# Side-chain changes at a nanobody interface with a SirA-like protein

The target is a SirA-like protein from Euryarchaeota.

Target sequence: MNDFTELTCTNLMIKLKILLKKLAPGETLSFFATREQVDNTCAPFSSNGYQVVWDQEAENRYLVRIGK

Starting nanobody, numbered sequentially along its chain: EVQLVESGGGLVQPGRSLTLSCAASGFTIEYKLMGWYRQAPGKQRELVAAILDSRTDYADSVKGRFTISRDNAKNSIYLQMNSLRPEDTALYYCAKELQVAANGRPTYKVDYWGQGTQVTVSS

A model of the two together, with the target as the first chain:
């Protein structure tokens, strides 16, 4: 399980662009993120043909799954 | 293994009260969006009440009569149903939901359903 909570939103954006391009249909990328990362970086990928799902696991800790 | 186990249903007269309980296992309900749904015979399952942290939401048909609550220590949610009417007769389900964004739009999907508990309101 990847943990991206220590990345800046900019570095997370770059990493997600790379990783998500490699996804096959039906595959998902899973990782932990902060609330700021979900709101500002992860969820906006939903405007680019992705489904973004998140579930809070603890204070400021979200399990995020992104797929096509 | 995730499980949601409802209890507290039964046969009651109109105007009476019931309390439904839903015990969760395999995850902690703290921080989760939880809800009660119901399905009457021949109808689609509909949202009755939802709770996320301190925020609650209710179907218009039950506002003022039903109250959803959560007890994180018991890992359970409850539905207090007052002033029951025959039209409240249904199979009541506990649900755990996920937050989803697609096509730039946030929404919710049910992740896990309970098995249901029957509530029958009849004279």
């Amino acid at each position: 399980m990847n943990d991206f909570t220590e990345l800046t939103c900019t570095n997370l954006m770059i990493k997600l662009k790379i990783l998500l391009k490699k996804l096959a249909p039906g595959e998902t990328l899973s990782f932990f993120a902060t609330r700021e990362q979900v709101d500002n970086t992860c969820a906006p990928f939903s405007s680019n043909g992705y489904q973004v799902v998140w579930d809070q696991e603890a204070e400021n800790r979200y399990l995020v799954r992104i797929g096509k | 293994e995730v499980q949601l186990v409802e209890s507290g249903g039964g046969l009651v007269q109109p105007g009476r009260s019931l309390t439904l309980s839903c015990a969760a296992s395999g995850f902690t309900i703290e921080y989760k969006l939880m809800g009660w749904y119901r399905q009457a015979p021949g109808k689609q399952r509909e949202l009755v009440a939802a709770i996320l942290d301190s925020r609650t939401d209710y179907a218009d048909s039950v506002k003022g009569r039903f109250t959803i609550s959560r007890d994180n220590a018991k890992n359970s949610i409850y539905l207090q149903m007052n002033s029951l009417r025959p039209e409240d007769t249904a199979l009541y389900y506990c649900a755990k939901e996920l937050q989803v964004a697609a096509n730039g739009r946030p929404t919710y999907k049910v992740d896990y359903w309970g098995q249901g508990t029957q509530v029958t309101v009849s004279s």

All structures and binding outcomes described here are computational predictions, and none has been measured.

## 1. A101L

In the binder's CDR3 loop, A101 lies against target W54 and forms a backbone hydrogen bond with target V52. Changing it to leucine is predicted to be harmful. L101 additionally reaches target A43 and S46, but binder Q99 loses its backbone bond and packing with W54, and binder G104 loses a hydrogen bond to S46. Accommodating the branched side chain may displace the neighbouring backbone.

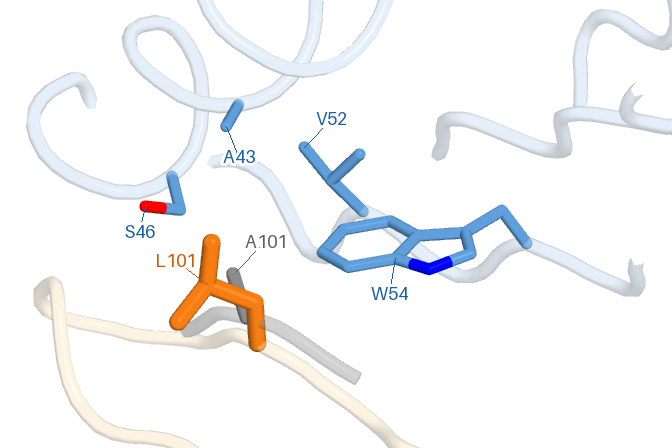
A101L, with the old side chain in gray, the new one in orange, and target A43, S46, V52 and W54 in blue. The close-ups each come from a single predicted structure, whose polar contacts are dashed; the text goes by what most predictions agree on, which may be fewer bonds.

## 2. Y31N/V100L/A101L

A101L is joined by changes at Y31, which rests on target Q56, A58 and E59, and V100, which meets target Q51 and V53. The variant ranks far worse than the current lead, still the starting design. No reliable complex emerges, so the cause cannot be traced.

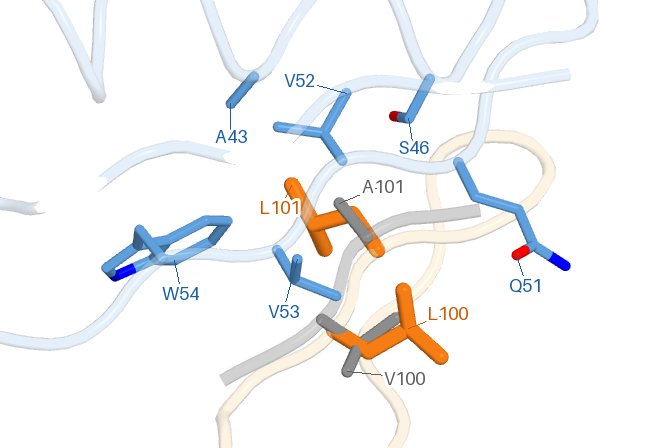
A101L and V100L beside target A43, S46 and Q51 to W54.

## 3. Y31F/V100I/A101L

The same binder positions change, now retaining a ring against target Q56 and A58 and a β-branched side chain against target Q51 and V53. Predicted affinity decreases. F31 exchanges target E59 for E57, and I100 keeps valine's partners. The losses at binder Q99 and G104 repeat those of step 1, suggesting that L101 again disturbs the loop.

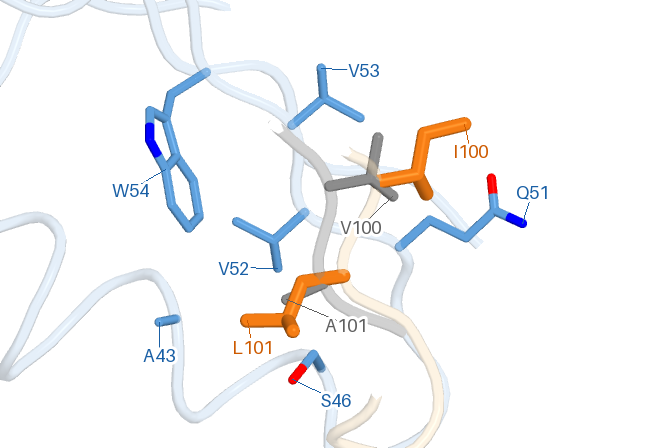
A101L and V100I with target A43, S46 and Q51 to W54.

## 4. L98Y/A101T/R105S

Binder L98 sits against target V53 and D55, A101 contacts target V52 and W54, and R105 only grazes target S46. This combination is expected to be a much weaker binder. Its placement on the target is uncertain, and the individual effects cannot be separated.

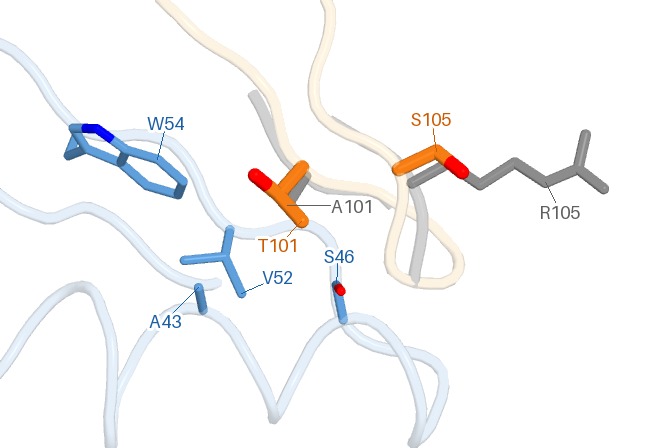
A101T and R105S near target A43, S46, V52 and W54.

## 5. V100L/A101D/R105E

This step enlarges V100, beside target Q51 and V53, and makes acidic both A101, beside target W54, and R105, near target S46. Predicted affinity decreases sharply, and no dependable binding mode is found. Added negative charge may suit this already acidic site poorly, although no change is isolated.

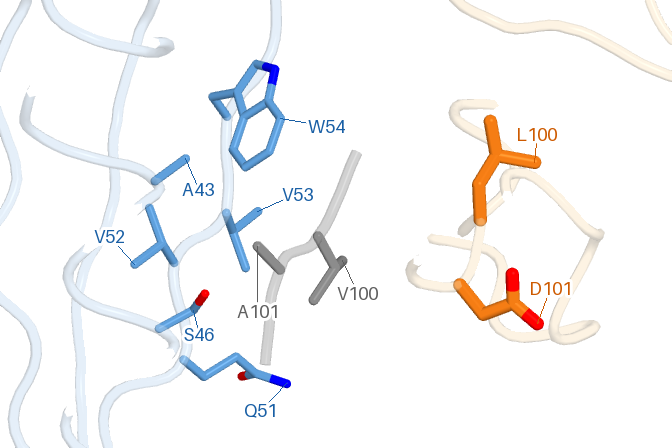
V100L and A101D, overlaid on the earlier design's pose, with target A43, S46 and Q51 to W54.

## 6. K32Y/L98K/G104Y

Binder K32 touches target D55, bonds to the backbone of Q56 and forms a salt bridge with E57. Binder L98 covers target V53 and D55, while the G104 backbone bonds to target S46. Replacing all three is predicted to be very harmful. Without a trustworthy complex, lost charge pairing, packing and loop flexibility all remain possible causes.

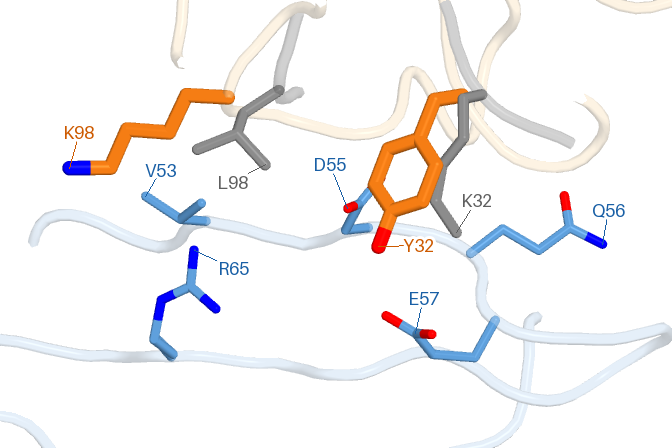
K32Y and L98K, superimposed on the earlier design's pose, with target V53, D55, Q56, E57 and R65.

## 7. K32N

Here K32 alone, the salt-bridge partner of target E57, becomes a shorter, neutral residue. The design ranks far worse and cannot be placed with confidence. Lysine's charge, its reach or both probably matter along this acidic stretch.

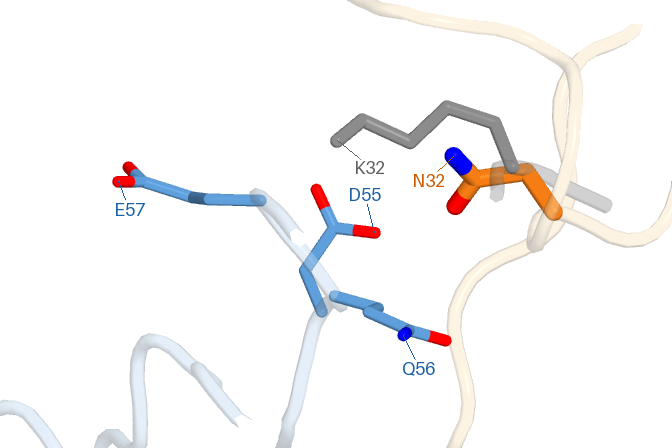
K32N beside target D55, Q56 and E57.

## 8. Y31V

Valine replaces the Y31 ring that spans target Q56, A58 and E59. The result is expected to be a weaker binder. V31 reaches only Q56, and although binder K32 gains a salt bridge with target D55, this apparently does not repay the lost packing.

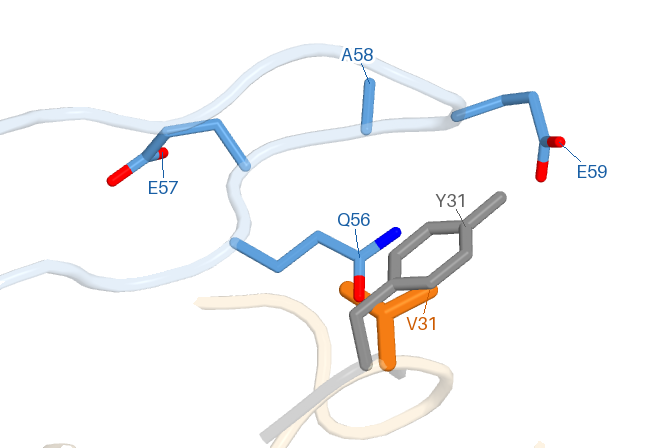
Y31V with target Q56 to E59.

## 9. Y31N/L98M/G104E

These changes affect Y31, over target Q56, A58 and E59; L98, over target V53 and D55; and G104, bonded to target S46. Predicted affinity decreases greatly. The modelled arrangement is too uncertain to show which change is responsible.

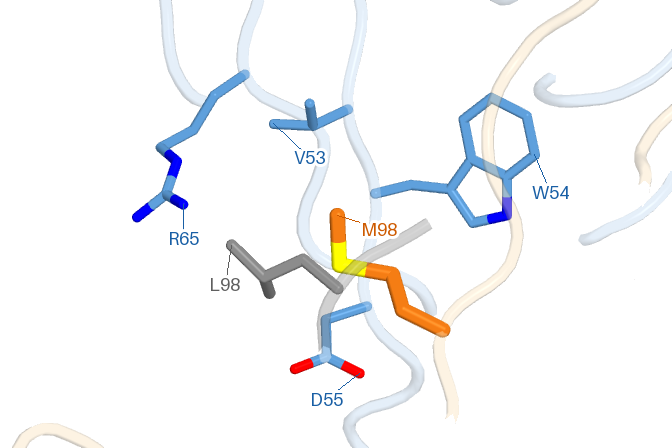
L98M among target V53, W54, D55 and R65.

## 10. L98F

An aromatic ring takes the place of L98 against target V53 and D55. The change is predicted to be strongly harmful. F98 retains V53 but loses D55, while binder P106 comes to rest on target W54. The larger, flat side chain probably fits this spot less well than leucine.

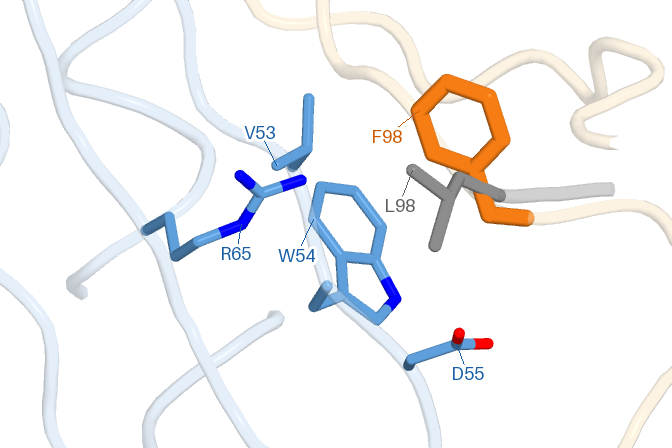
L98F next to target V53, W54, D55 and R65.

## 11. Y31E

Binder Y31, in contact with target Q56, A58 and E59, becomes glutamate. This variant ranks far worse, with no convincing bound structure. The penalty exceeds that of valine, plausibly because repulsion from target E57 and E59 adds to the loss of the ring.

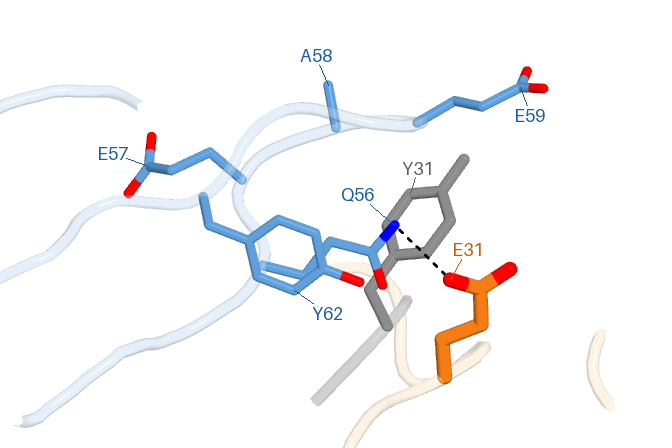
Y31E with target Q56 to E59 and Y62.

## 12. Y31T/N103D/G104D

Threonine replaces Y31 against target Q56, A58 and E59, and aspartates replace N103 and G104, whose backbones bond to target S46. A much weaker binder is expected. No contacts can be assigned reliably, though both the missing ring and an altered CDR3 conformation could contribute.

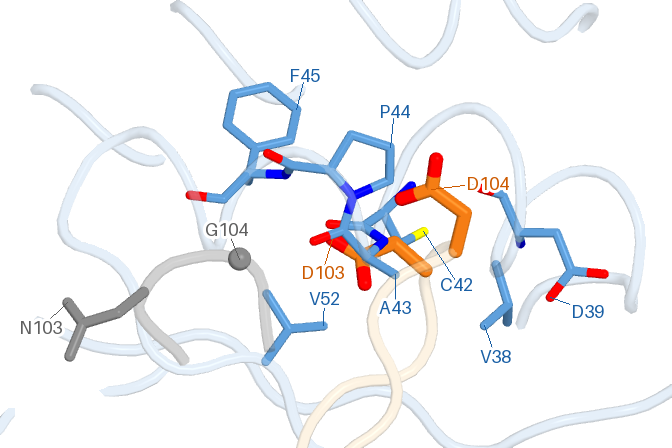
G104D and N103D, laid over the earlier design's pose, with target V38, D39, C42 to F45 and V52.

## 13. D53R/Q99H/A101M

Binder D53, in CDR2, has no persistent target contact. Binder Q99 and A101 pair with the backbones of target W54 and V52, respectively, and both lean on W54. Predicted affinity increases, and this variant becomes the current lead.

Binder R53 forms a salt bridge with target E59, and K32 adds one with target D55. H99 preserves glutamine's contacts. M101 keeps alanine's and reaches target A43 and S46, as leucine does, but binder position 99 now stays bonded to W54. Better charge complementarity and a flexible, unbranched side chain at 101 are plausible reasons, though the changes are not tested separately.

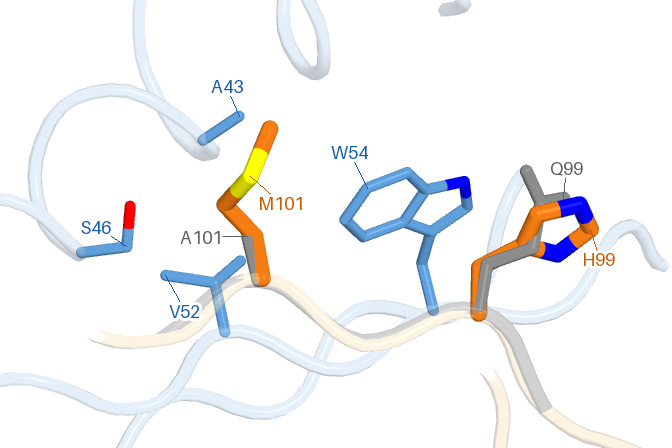
A101M and Q99H beside target A43, S46, V52 and W54.

## 14. Y31R/L98D/H99F

In the new lead, Y31 contacts target Q56, A58 and E59, L98 contacts target V53 and D55, and H99 engages target W54. Changing them together is predicted to be severely harmful and leaves the binding geometry unresolved. One possible cause is aspartate at binder position 98, which would face a hydrophobic valine and another aspartate.

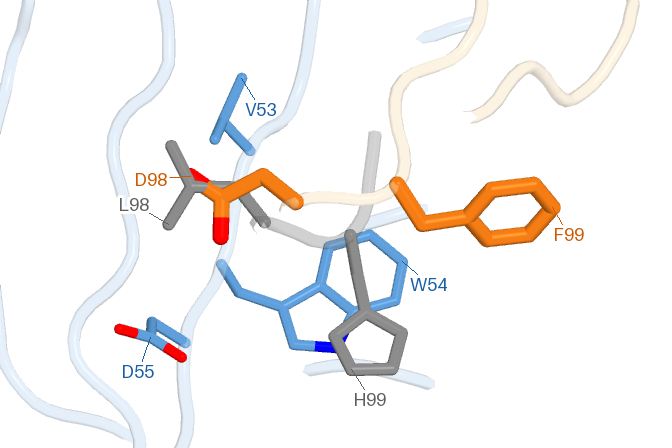
H99F and L98D, mapped onto the earlier design's pose, with target V53, W54 and D55.

## 15. P106Y

Binder P106, which makes no consistent contact with the target, becomes tyrosine. The design ranks better and is carried forward as the current lead. Y106 settles against target W54, so added aromatic packing is the likely reason, although removing proline may also relax the loop.

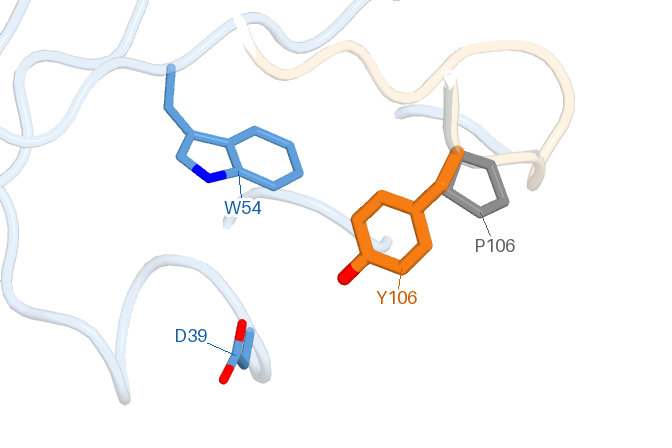
P106Y with target D39 and W54.

## 16. K32H

Histidine replaces K32, which now forms salt bridges with target D55 and E57 and bonds to the Q56 backbone. Predicted affinity decreases steeply. H32 hydrogen-bonds to D55 and the Q56 backbone, but the salt bridges disappear. Together with K32N, this suggests that a shorter, largely neutral polar group cannot stand in for lysine.

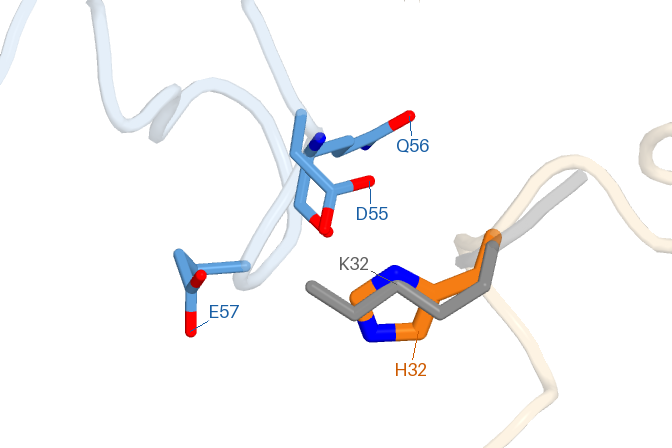
K32H near target D55, Q56 and E57.

## 17. V100A/A102Y/Y108P

Binder V100 lies on target Q51 and V53, A102 only brushes target S46, Y50 and Q51, and Y108 has no stable partner on the target. The combination is predicted to be helpful and becomes the current lead. Y102 lies against Y50 and Q51, A100 merely skims target V52 to W54, and P108 still lacks a steady contact. The new ring may outweigh the packing lost at position 100, but an effect of proline on loop shape cannot be excluded.

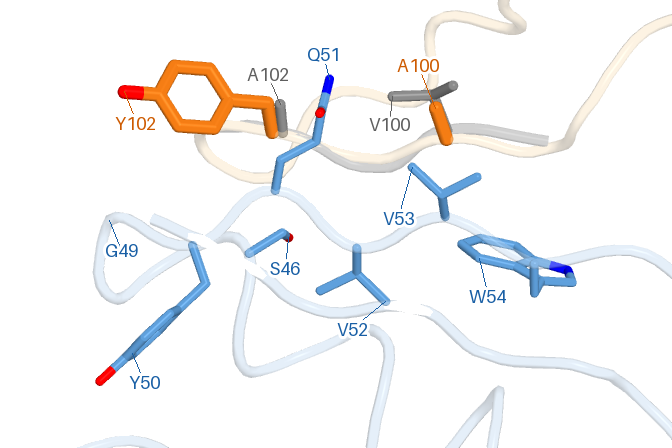
A102Y and V100A with target S46 and G49 to W54.

## The resulting design and what the target favors

The best design carries D53R/Q99H/V100A/A101M/A102Y/P106Y/Y108P, accumulated in steps 13, 15 and 17. It ranks far better than the starting nanobody, and its interface is predicted with confidence.

Final sequence: EVQLVESGGGLVQPGRSLTLSCAASGFTIEYKLMGWYRQAPGKQRELVAAILRSRTDYADSVKGRFTISRDNAKNSIYLQMNSLRPEDTALYYCAKELHAMYNGRYTPKVDYWGQGTQVTVSS

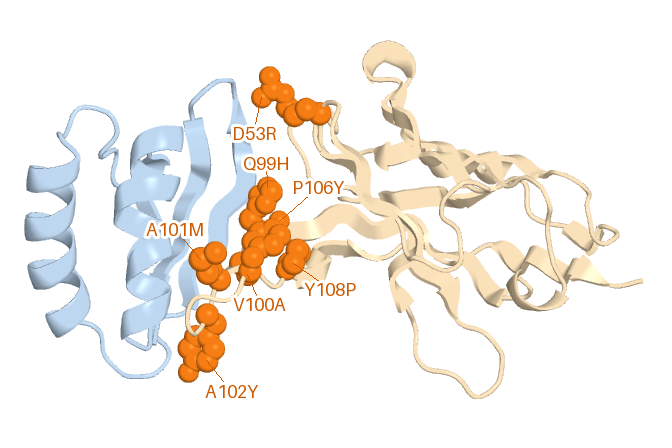
The whole final complex, with the target in pale blue, the binder in pale orange and side chains that differ from the start as orange spheres.

The predictions favor a CDR3 that pairs with the target's strand, through backbone bonds from binder positions 99 and 101 to target W54 and V52, while binder N103 and G104 hold the helix at target S46. Around this framework they favor leucine at binder position 98 and tyrosine at 106, against target W54. Methionine at 101 and tyrosine at 102 extend the packing, and alanine is tolerated at 100, although the evidence for these three comes only from combined changes.

At the acidic stretch formed by target D55, E57 and E59, the predictions favor long, positively charged side chains. Binder K32 has the clearest support, with K96 pairing with D55 and R53 with E59. Beside them, tyrosine at binder position 31 supplies broad packing.

The changes to avoid, on these predictions, are shorter, neutral residues at binder position 32, small or acidic ones at 31, phenylalanine at 98 and leucine at 101. Every variant that introduces an acidic residue or replaces G104 also ranks far worse, though nearly all carry other changes too. Added contacts appear most useful when they leave the backbone pairing and salt bridges intact.